Designing a nanobody against a goby S100-Z-like protein

The surface covered by this nanobody lay on an S100-Z-like protein from the gobies (Gobiidae). It comprised a loop, the helix following it, and the helix and tail at the end of the target chain. The binder, a single antibody domain of 124 residues, met it mainly through three loops, CDR1, CDR2 and CDR3.

Target sequence: MPKLAQGMATIKQVFDEYAKGDNQLSKAELSELLRKEFGMEPGQNAAADKMFNALDQDKSNSIDFKEFVTFVASLTLILNE

Starting binder sequence: QVQLQESGGGLVQAGGSLRLSCAASEHLDDIFALGWFRQAPGKEREFVAAIHLLLGITYYADSVKGRFTISRDNAKRTQYLQMSSLKPEDTAVYYCAASSSLLGTRPEEEYDYWGQGTQVTVSS

All structures and binding effects described here came from computer prediction, and none from an experiment. Residues are numbered sequentially along each chain, without an antibody numbering scheme. Each design made one replacement in the parent sequence, meaning the best binder sequence up to that point, and was compared with it.

Design 1. Alanine was put in place of Ser100, a CDR3 residue whose backbone hydrogen-bonded to target Lys50. Computed binding was essentially unchanged, and the parent sequence was kept. The bond survived, as one made by the backbone can, and binder Leu54 gained contact with target Met51. The serine hydroxyl seemed dispensable here.

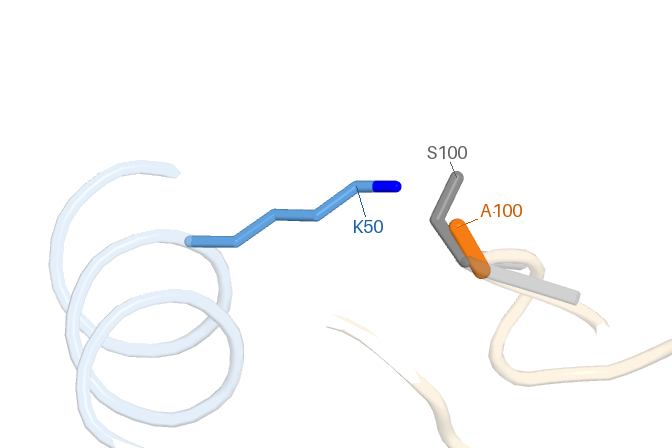
Alanine in place of binder Ser100 near target Lys50, with the old side chain gray, the new one orange and target residues blue. Dashes in these pictures mark polar contacts in a single prediction; the text counts only contacts that most of the models share.

Design 2. Lysine went in place of Gly104 in CDR3, which only grazed target Glu81. Predicted affinity fell, and no reliable binding arrangement emerged. Although lysine could in principle pair with glutamate, the loop may have needed glycine's small size or backbone freedom.

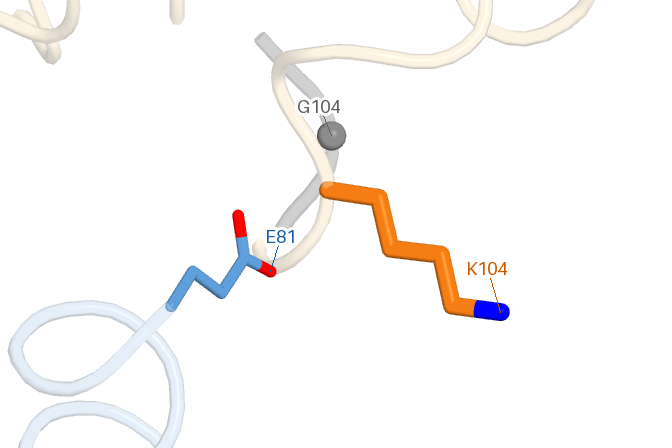
Lysine in place of binder Gly104, shown with target Glu81.

Design 3. Phenylalanine stood in place of Leu103, a CDR3 residue resting against target Ile78. The design performed about as well as the parent sequence in silico and was not adopted. The ring reached target Ser74 and Leu75 as well as Ile78, so touching more of the target did not by itself bring a predicted gain.

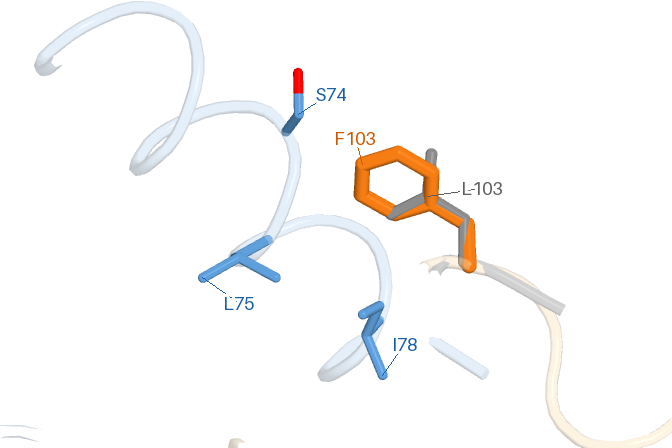
Phenylalanine in place of binder Leu103, with target Ser74, Leu75 and Ile78.

Design 4. Glutamine was tried in place of Leu53 in CDR2, which made only glancing contact with target Gly39 and Met40. Computed binding went down sharply, and the binder could not be placed with confidence. Such faint contacts did not explain the loss; leucine may have helped hold the binder's own loops in shape.

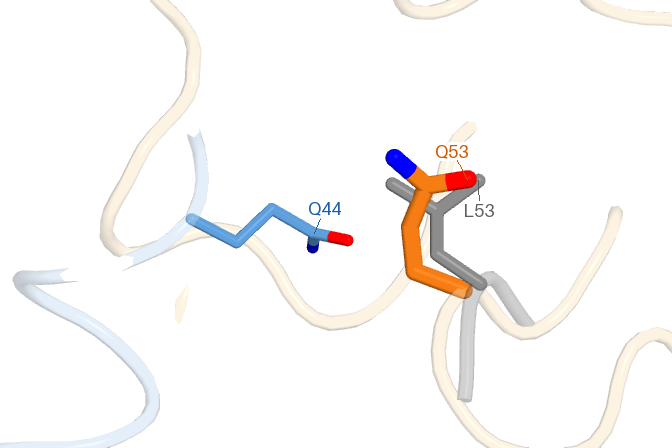
Glutamine in place of binder Leu53, shown with target Gln44.

Design 5. Valine was put in place of Leu54 in CDR2. The leucine nestled against target Phe38, Met40 and Leu75, and formed a backbone-to-backbone hydrogen bond with Gly39. This design was a far poorer predicted binder, with no dependable position on the target. Valine is also hydrophobic, but it is shorter and branches nearer the backbone, so it probably could not fill the same space.

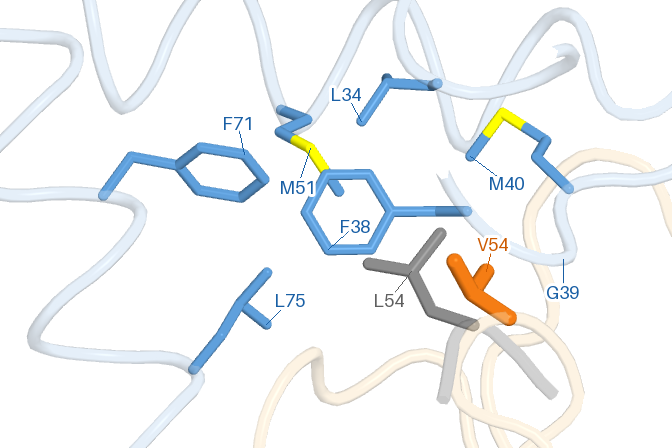
Valine in place of binder Leu54, laid onto the parent's pose, with target residues including Phe38, Gly39, Met40 and Leu75.

Design 6. Tyrosine went in place of His52, a CDR2 residue lying against target Ile78. The modelled interface improved, and this became the parent sequence. Tyrosine touched both Leu75 and Ile78, its larger ring plausibly covering this nonpolar helix face better. Nearby contacts shifted too: the backbone bond from binder Leu54 to target Gly39 gave way to one from binder Leu55 to target Phe38. Binder Leu55 also left target Ile78, and binder Leu102 traded target Leu75 for Met51.

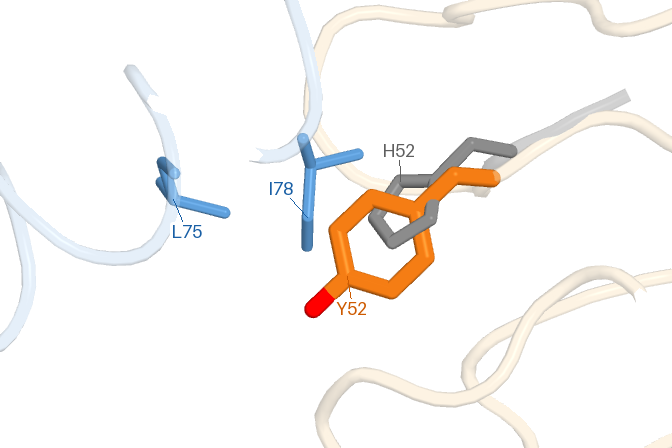
Tyrosine in place of binder His52, with target Leu75 and Ile78.

Design 7. Tyrosine was tried in place of Asp29 in CDR1, whose backbone hydrogen-bonded to that of target Ala46 and Ala47. The design underperformed in silico. Those bonds remained and the ring met target Gly43, but binder His27 lost its hydrogen bond to the Gly43 backbone. Aspartate may have suited this spot because the start of a helix tends to favor a nearby negative charge.

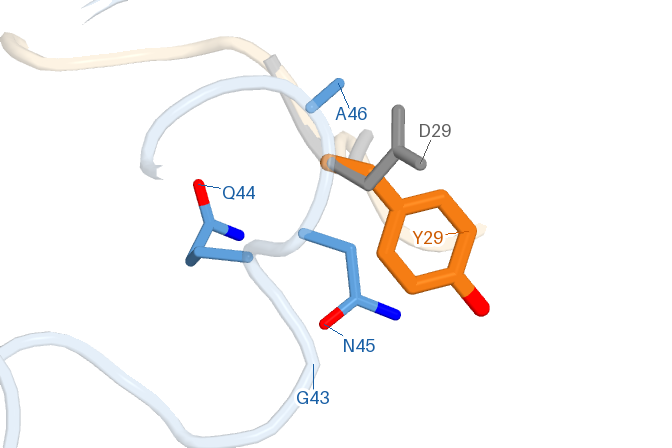
Tyrosine in place of binder Asp29, with target Gly43, Gln44, Asn45 and Ala46.

Design 8. Tryptophan stood in place of Phe32, a CDR1 residue in contact with target Ala47 and Met51. Predicted affinity fell. The larger ring kept both partners and added target Met40, so lost contacts were not the explanation. It may have crowded a space that phenylalanine already filled well.

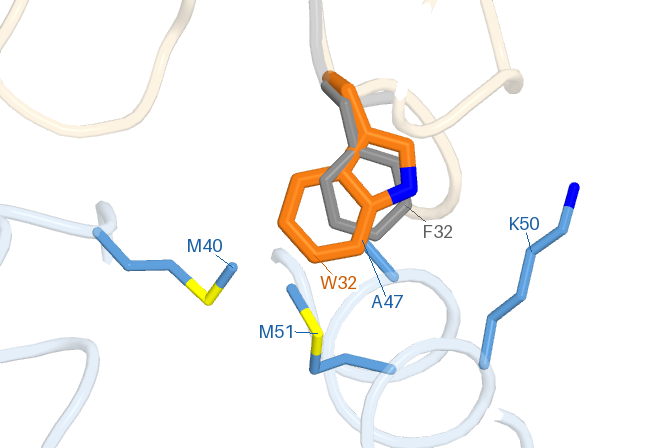
Tryptophan in place of binder Phe32, with target Met40, Ala47, Lys50 and Met51.

Design 9. Arginine went in place of Leu28 in CDR1, which hydrogen-bonded through its backbone to target Gln44. The modelled interface deteriorated. Arginine hardly reached Gln44 and the bond disappeared, although binder Asp29 gained one to the backbone of target Ala46. The side chain presumably influenced how the loop presented its backbone.

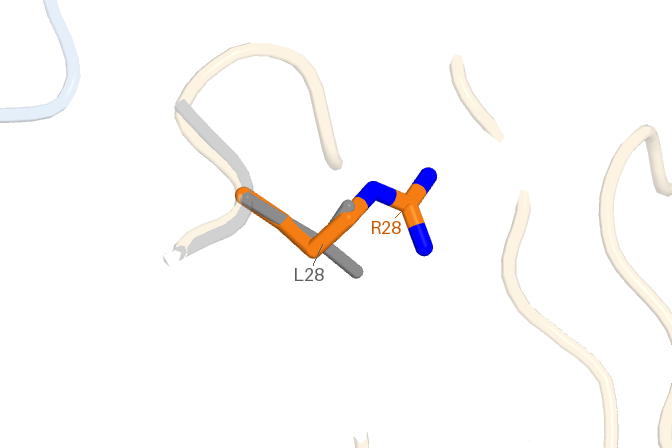
Arginine in place of binder Leu28, with no target residue near enough to draw.

Design 10. Tyrosine was put in place of Arg106, a CDR3 residue that formed a salt bridge with target Glu81. Computed binding went down steeply, leaving the binder's placement uncertain. An uncharged tyrosine could not make that salt bridge, a likely cause, though arginine may also have supported the loop's shape.

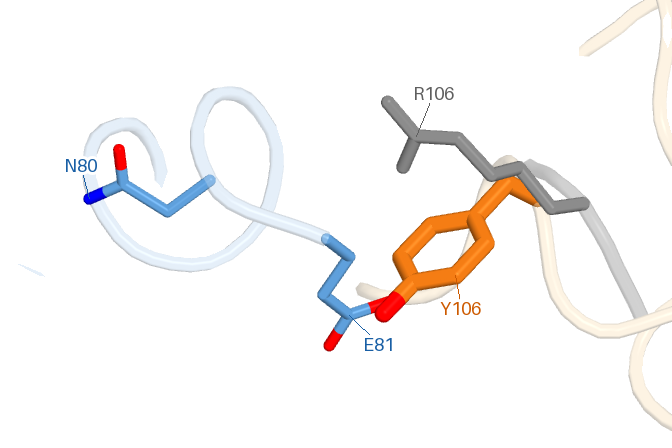
Tyrosine in place of binder Arg106, with target Asn80 and Glu81.

Design 11. Tryptophan was tried in place of Leu102 in CDR3, which lay against target Lys50 and Met51. The design outperformed the parent sequence in silico and succeeded it, so Tyr52 and Trp102 both went forward. The ring contacted target Met51, Leu55, Phe71, Ser74 and Leu75, while binder Tyr52 gained target Leu79. Tryptophan appeared to span a largely hydrophobic groove between two helices that leucine had only partly filled.

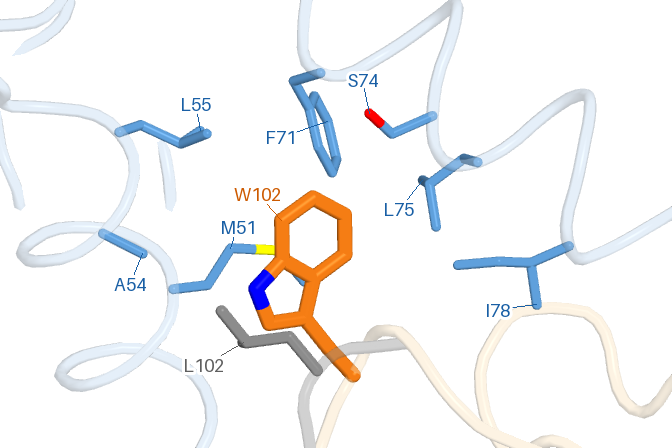
Tryptophan in place of binder Leu102, with target residues including Met51, Leu55, Phe71, Ser74 and Leu75.

Design 12. Arginine stood in place of Tyr52, the CDR2 residue now covering target Leu75, Ile78 and Leu79. Predicted affinity fell a long way, and no trustworthy complex was obtained. Histidine and tyrosine had each offered a ring to this greasy patch, whereas arginine probably brought a charge with no partner to offset it.

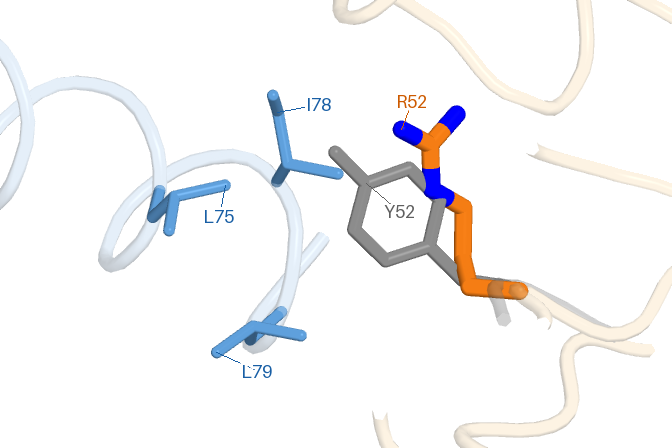
Arginine in place of binder Tyr52, laid onto the parent's pose, with target Leu75, Ile78 and Leu79.

Design 13. Tyrosine went in place of His27 in CDR1, which touched target Gly43 and hydrogen-bonded to its backbone. This was a better predicted binder and became the parent sequence, carrying Tyr27, Tyr52 and Trp102. Tyrosine stayed against Gly43 but hydrogen-bonded to target Glu41 and Gln44 instead, while binder Leu103 lost contact with target Ile78. Its longer reach and hydroxyl probably suited the polar side of the target loop.

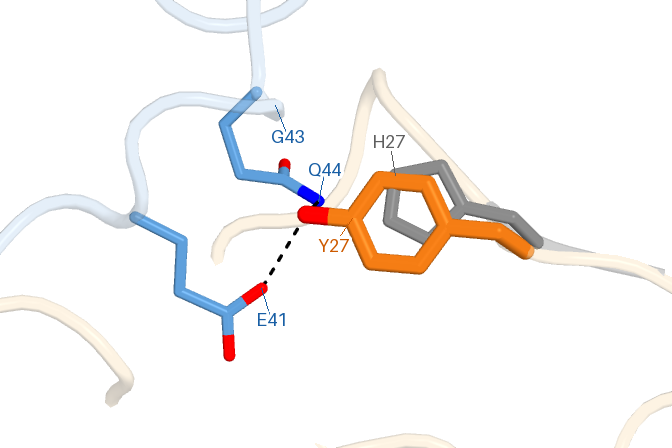
Tyrosine in place of binder His27, with target Glu41, Gly43 and Gln44.

Design 14. Glutamine was put in place of Leu54 in CDR2, still seated among target Phe38, Met40 and Leu75. The modelled interface deteriorated severely, with no convincing docked arrangement. Burying a polar amide among these side chains was likely costly. Together with the valine result, this suggested that the site needed both leucine's reach and its nonpolar character.

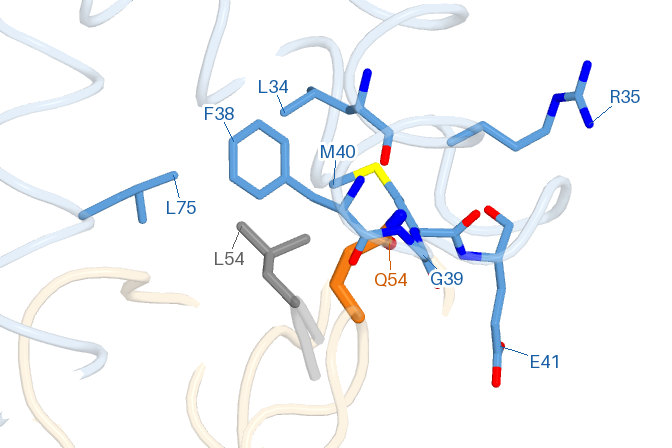
Glutamine in place of binder Leu54, laid onto the parent's pose, with target residues including Phe38, Met40 and Leu75.

Design 15. Histidine was tried in place of Ile31, a CDR1 residue whose backbone hydrogen-bonded to target Gln44. The design underperformed badly in silico, and its position on the target was unresolved. A backbone bond alone did not explain this sensitivity, but a flat, more polar ring may have fitted poorly where isoleucine sat.

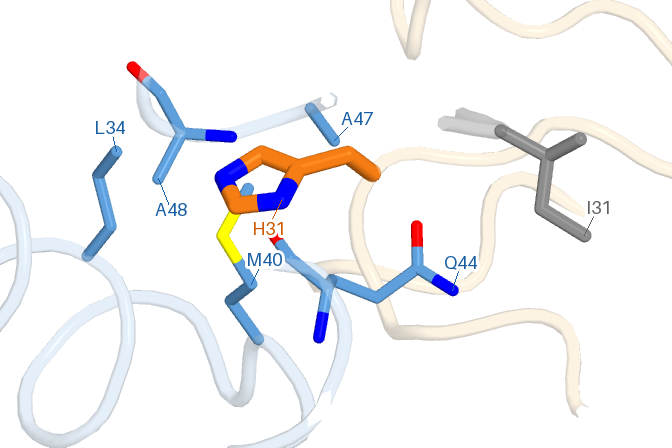
Histidine in place of binder Ile31, laid onto the parent's pose, with target residues including Met40, Gln44 and Ala47.

Design 16. Phenylalanine stood in place of Leu53 in CDR2, which now just brushed target Phe38 and Gly39. Computed binding went down. The ring reached target Gln44 and binder Phe32 gained target Met40, but binder Asp30 lost target Ala46. Since glutamine had cost more in an earlier parent, the position seemed to prefer a nonpolar residue of about leucine's size, perhaps to support neighboring CDR1.

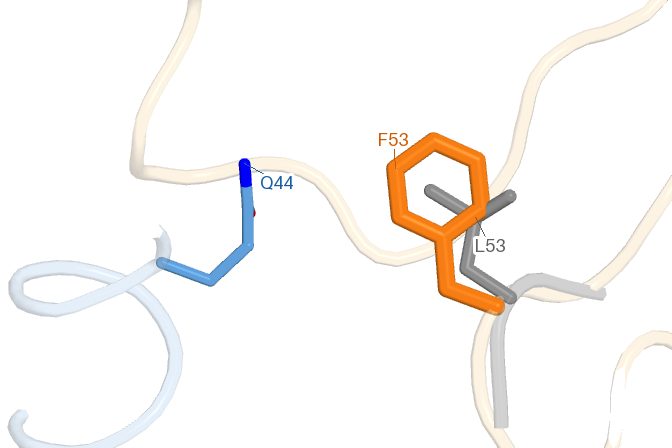
Phenylalanine in place of binder Leu53, shown with target Gln44.

Design 17. Tyrosine again went in place of Asp29, now in a parent sequence that also carried Tyr27 and Trp102. The aspartate still had its backbone bonds to target Ala46 and Ala47. Predicted affinity fell heavily, and this time the binder had no reliable placement. The same replacement thus cost more than in design 7, possibly because the loop now had less room to adjust.

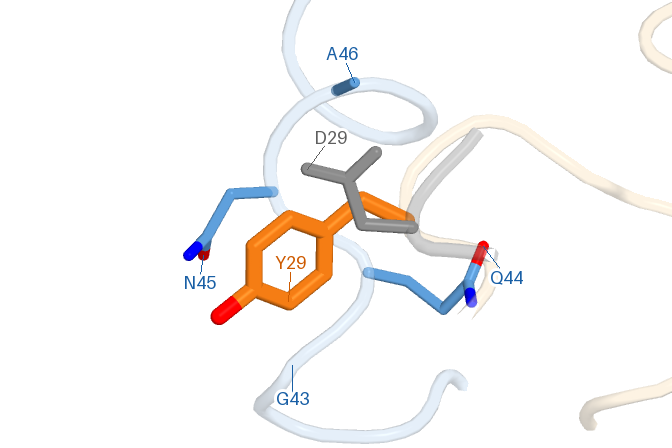
Tyrosine in place of binder Asp29, laid onto the parent's pose, with target Gly43, Gln44, Asn45 and Ala46.

Design 18. Phenylalanine was put in place of Asp29, the CDR1 backbone partner of target Ala46 and Ala47. The result was a much poorer predicted binder whose orientation remained in doubt. Tyrosine's hydroxyl was therefore unlikely to have been the problem, as both rings added bulk and removed the negative charge.

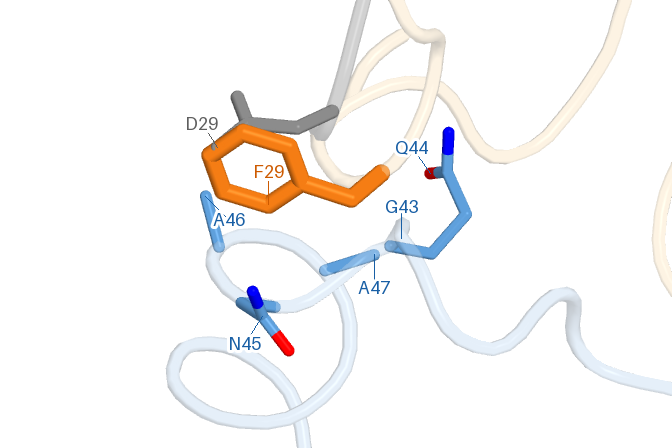
Phenylalanine in place of binder Asp29, laid onto the parent's pose, with target Gly43 through Ala47.

Design 19. Proline was tried in place of Asp29, at the same backbone contact with target Ala46 and Ala47. Computed binding went down greatly. The bond to Ala47 persisted, but the one to Ala46 was lost, consistent with proline having no backbone NH to donate. Like both aromatic replacements, it also gave up aspartate's charge at the start of the target helix.

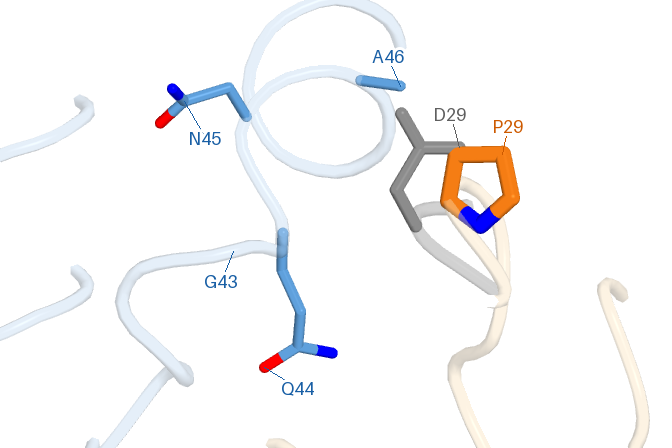
Proline in place of binder Asp29, with target Gly43, Gln44, Asn45 and Ala46.

The best overall was design 13, which combined tyrosine in place of His27, tyrosine in place of His52 and tryptophan in place of Leu102. It was a far better predicted binder than the starting sequence, and its interface was modelled with confidence.

Final binder sequence: QVQLQESGGGLVQAGGSLRLSCAASEYLDDIFALGWFRQAPGKEREFVAAIYLLLGITYYADSVKGRFTISRDNAKRTQYLQMSSLKPEDTAVYYCAASSSWLGTRPEEEYDYWGQGTQVTVSS

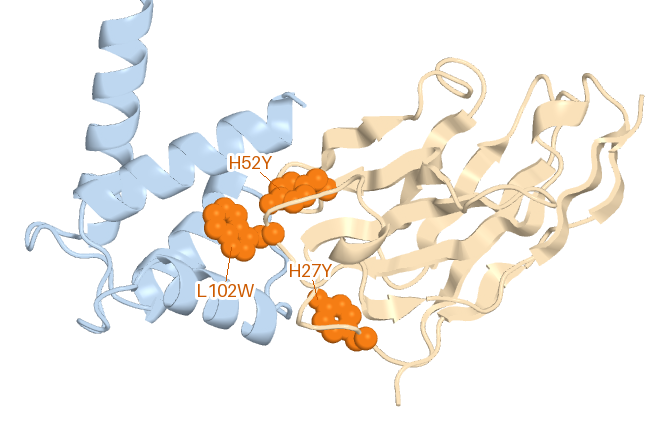
The whole final complex, with the target pale blue, the binder pale orange and the side chains that differ from the start as orange spheres.

On the target's hydrophobic face, the predictions favored well-fitted nonpolar and aromatic side chains. Binder Trp102 lay against target Met51, Phe71, Ser74, Leu75 and Ile78, and binder Tyr52 covered target Leu75, Ile78 and Leu79. Leucine was preferred at binder position 54, against target Phe38, Met40 and Leu75, and phenylalanine at position 32, against target Ala47 and Met51.

Along the target loop and the start of the next helix, the predictions favored hydrogen bonds and an undisturbed CDR1. Binder Tyr27 bonded to target Glu41 and Gln44, the backbones of binder Leu28 and Ile31 to Gln44, and that of binder Asp29 to target Ala46 and Ala47. Framework Arg72 and Lys76 formed salt bridges with target Glu41, though neither was varied. Binder Gly104 and Arg106 were also worth keeping, although the latter's salt bridge with target Glu81 was not among the final contacts.

Binder positions 100 and 103 tolerated the replacements tried. Elsewhere, the predictions argued against a charge at 52, a shorter or polar side chain at 54, a polar or bulkier one at 53, a larger ring at 32, arginine at 28, histidine at 31, and an aromatic residue or proline at 29. They favored added bulk only where the target appeared to offer room and matching chemistry.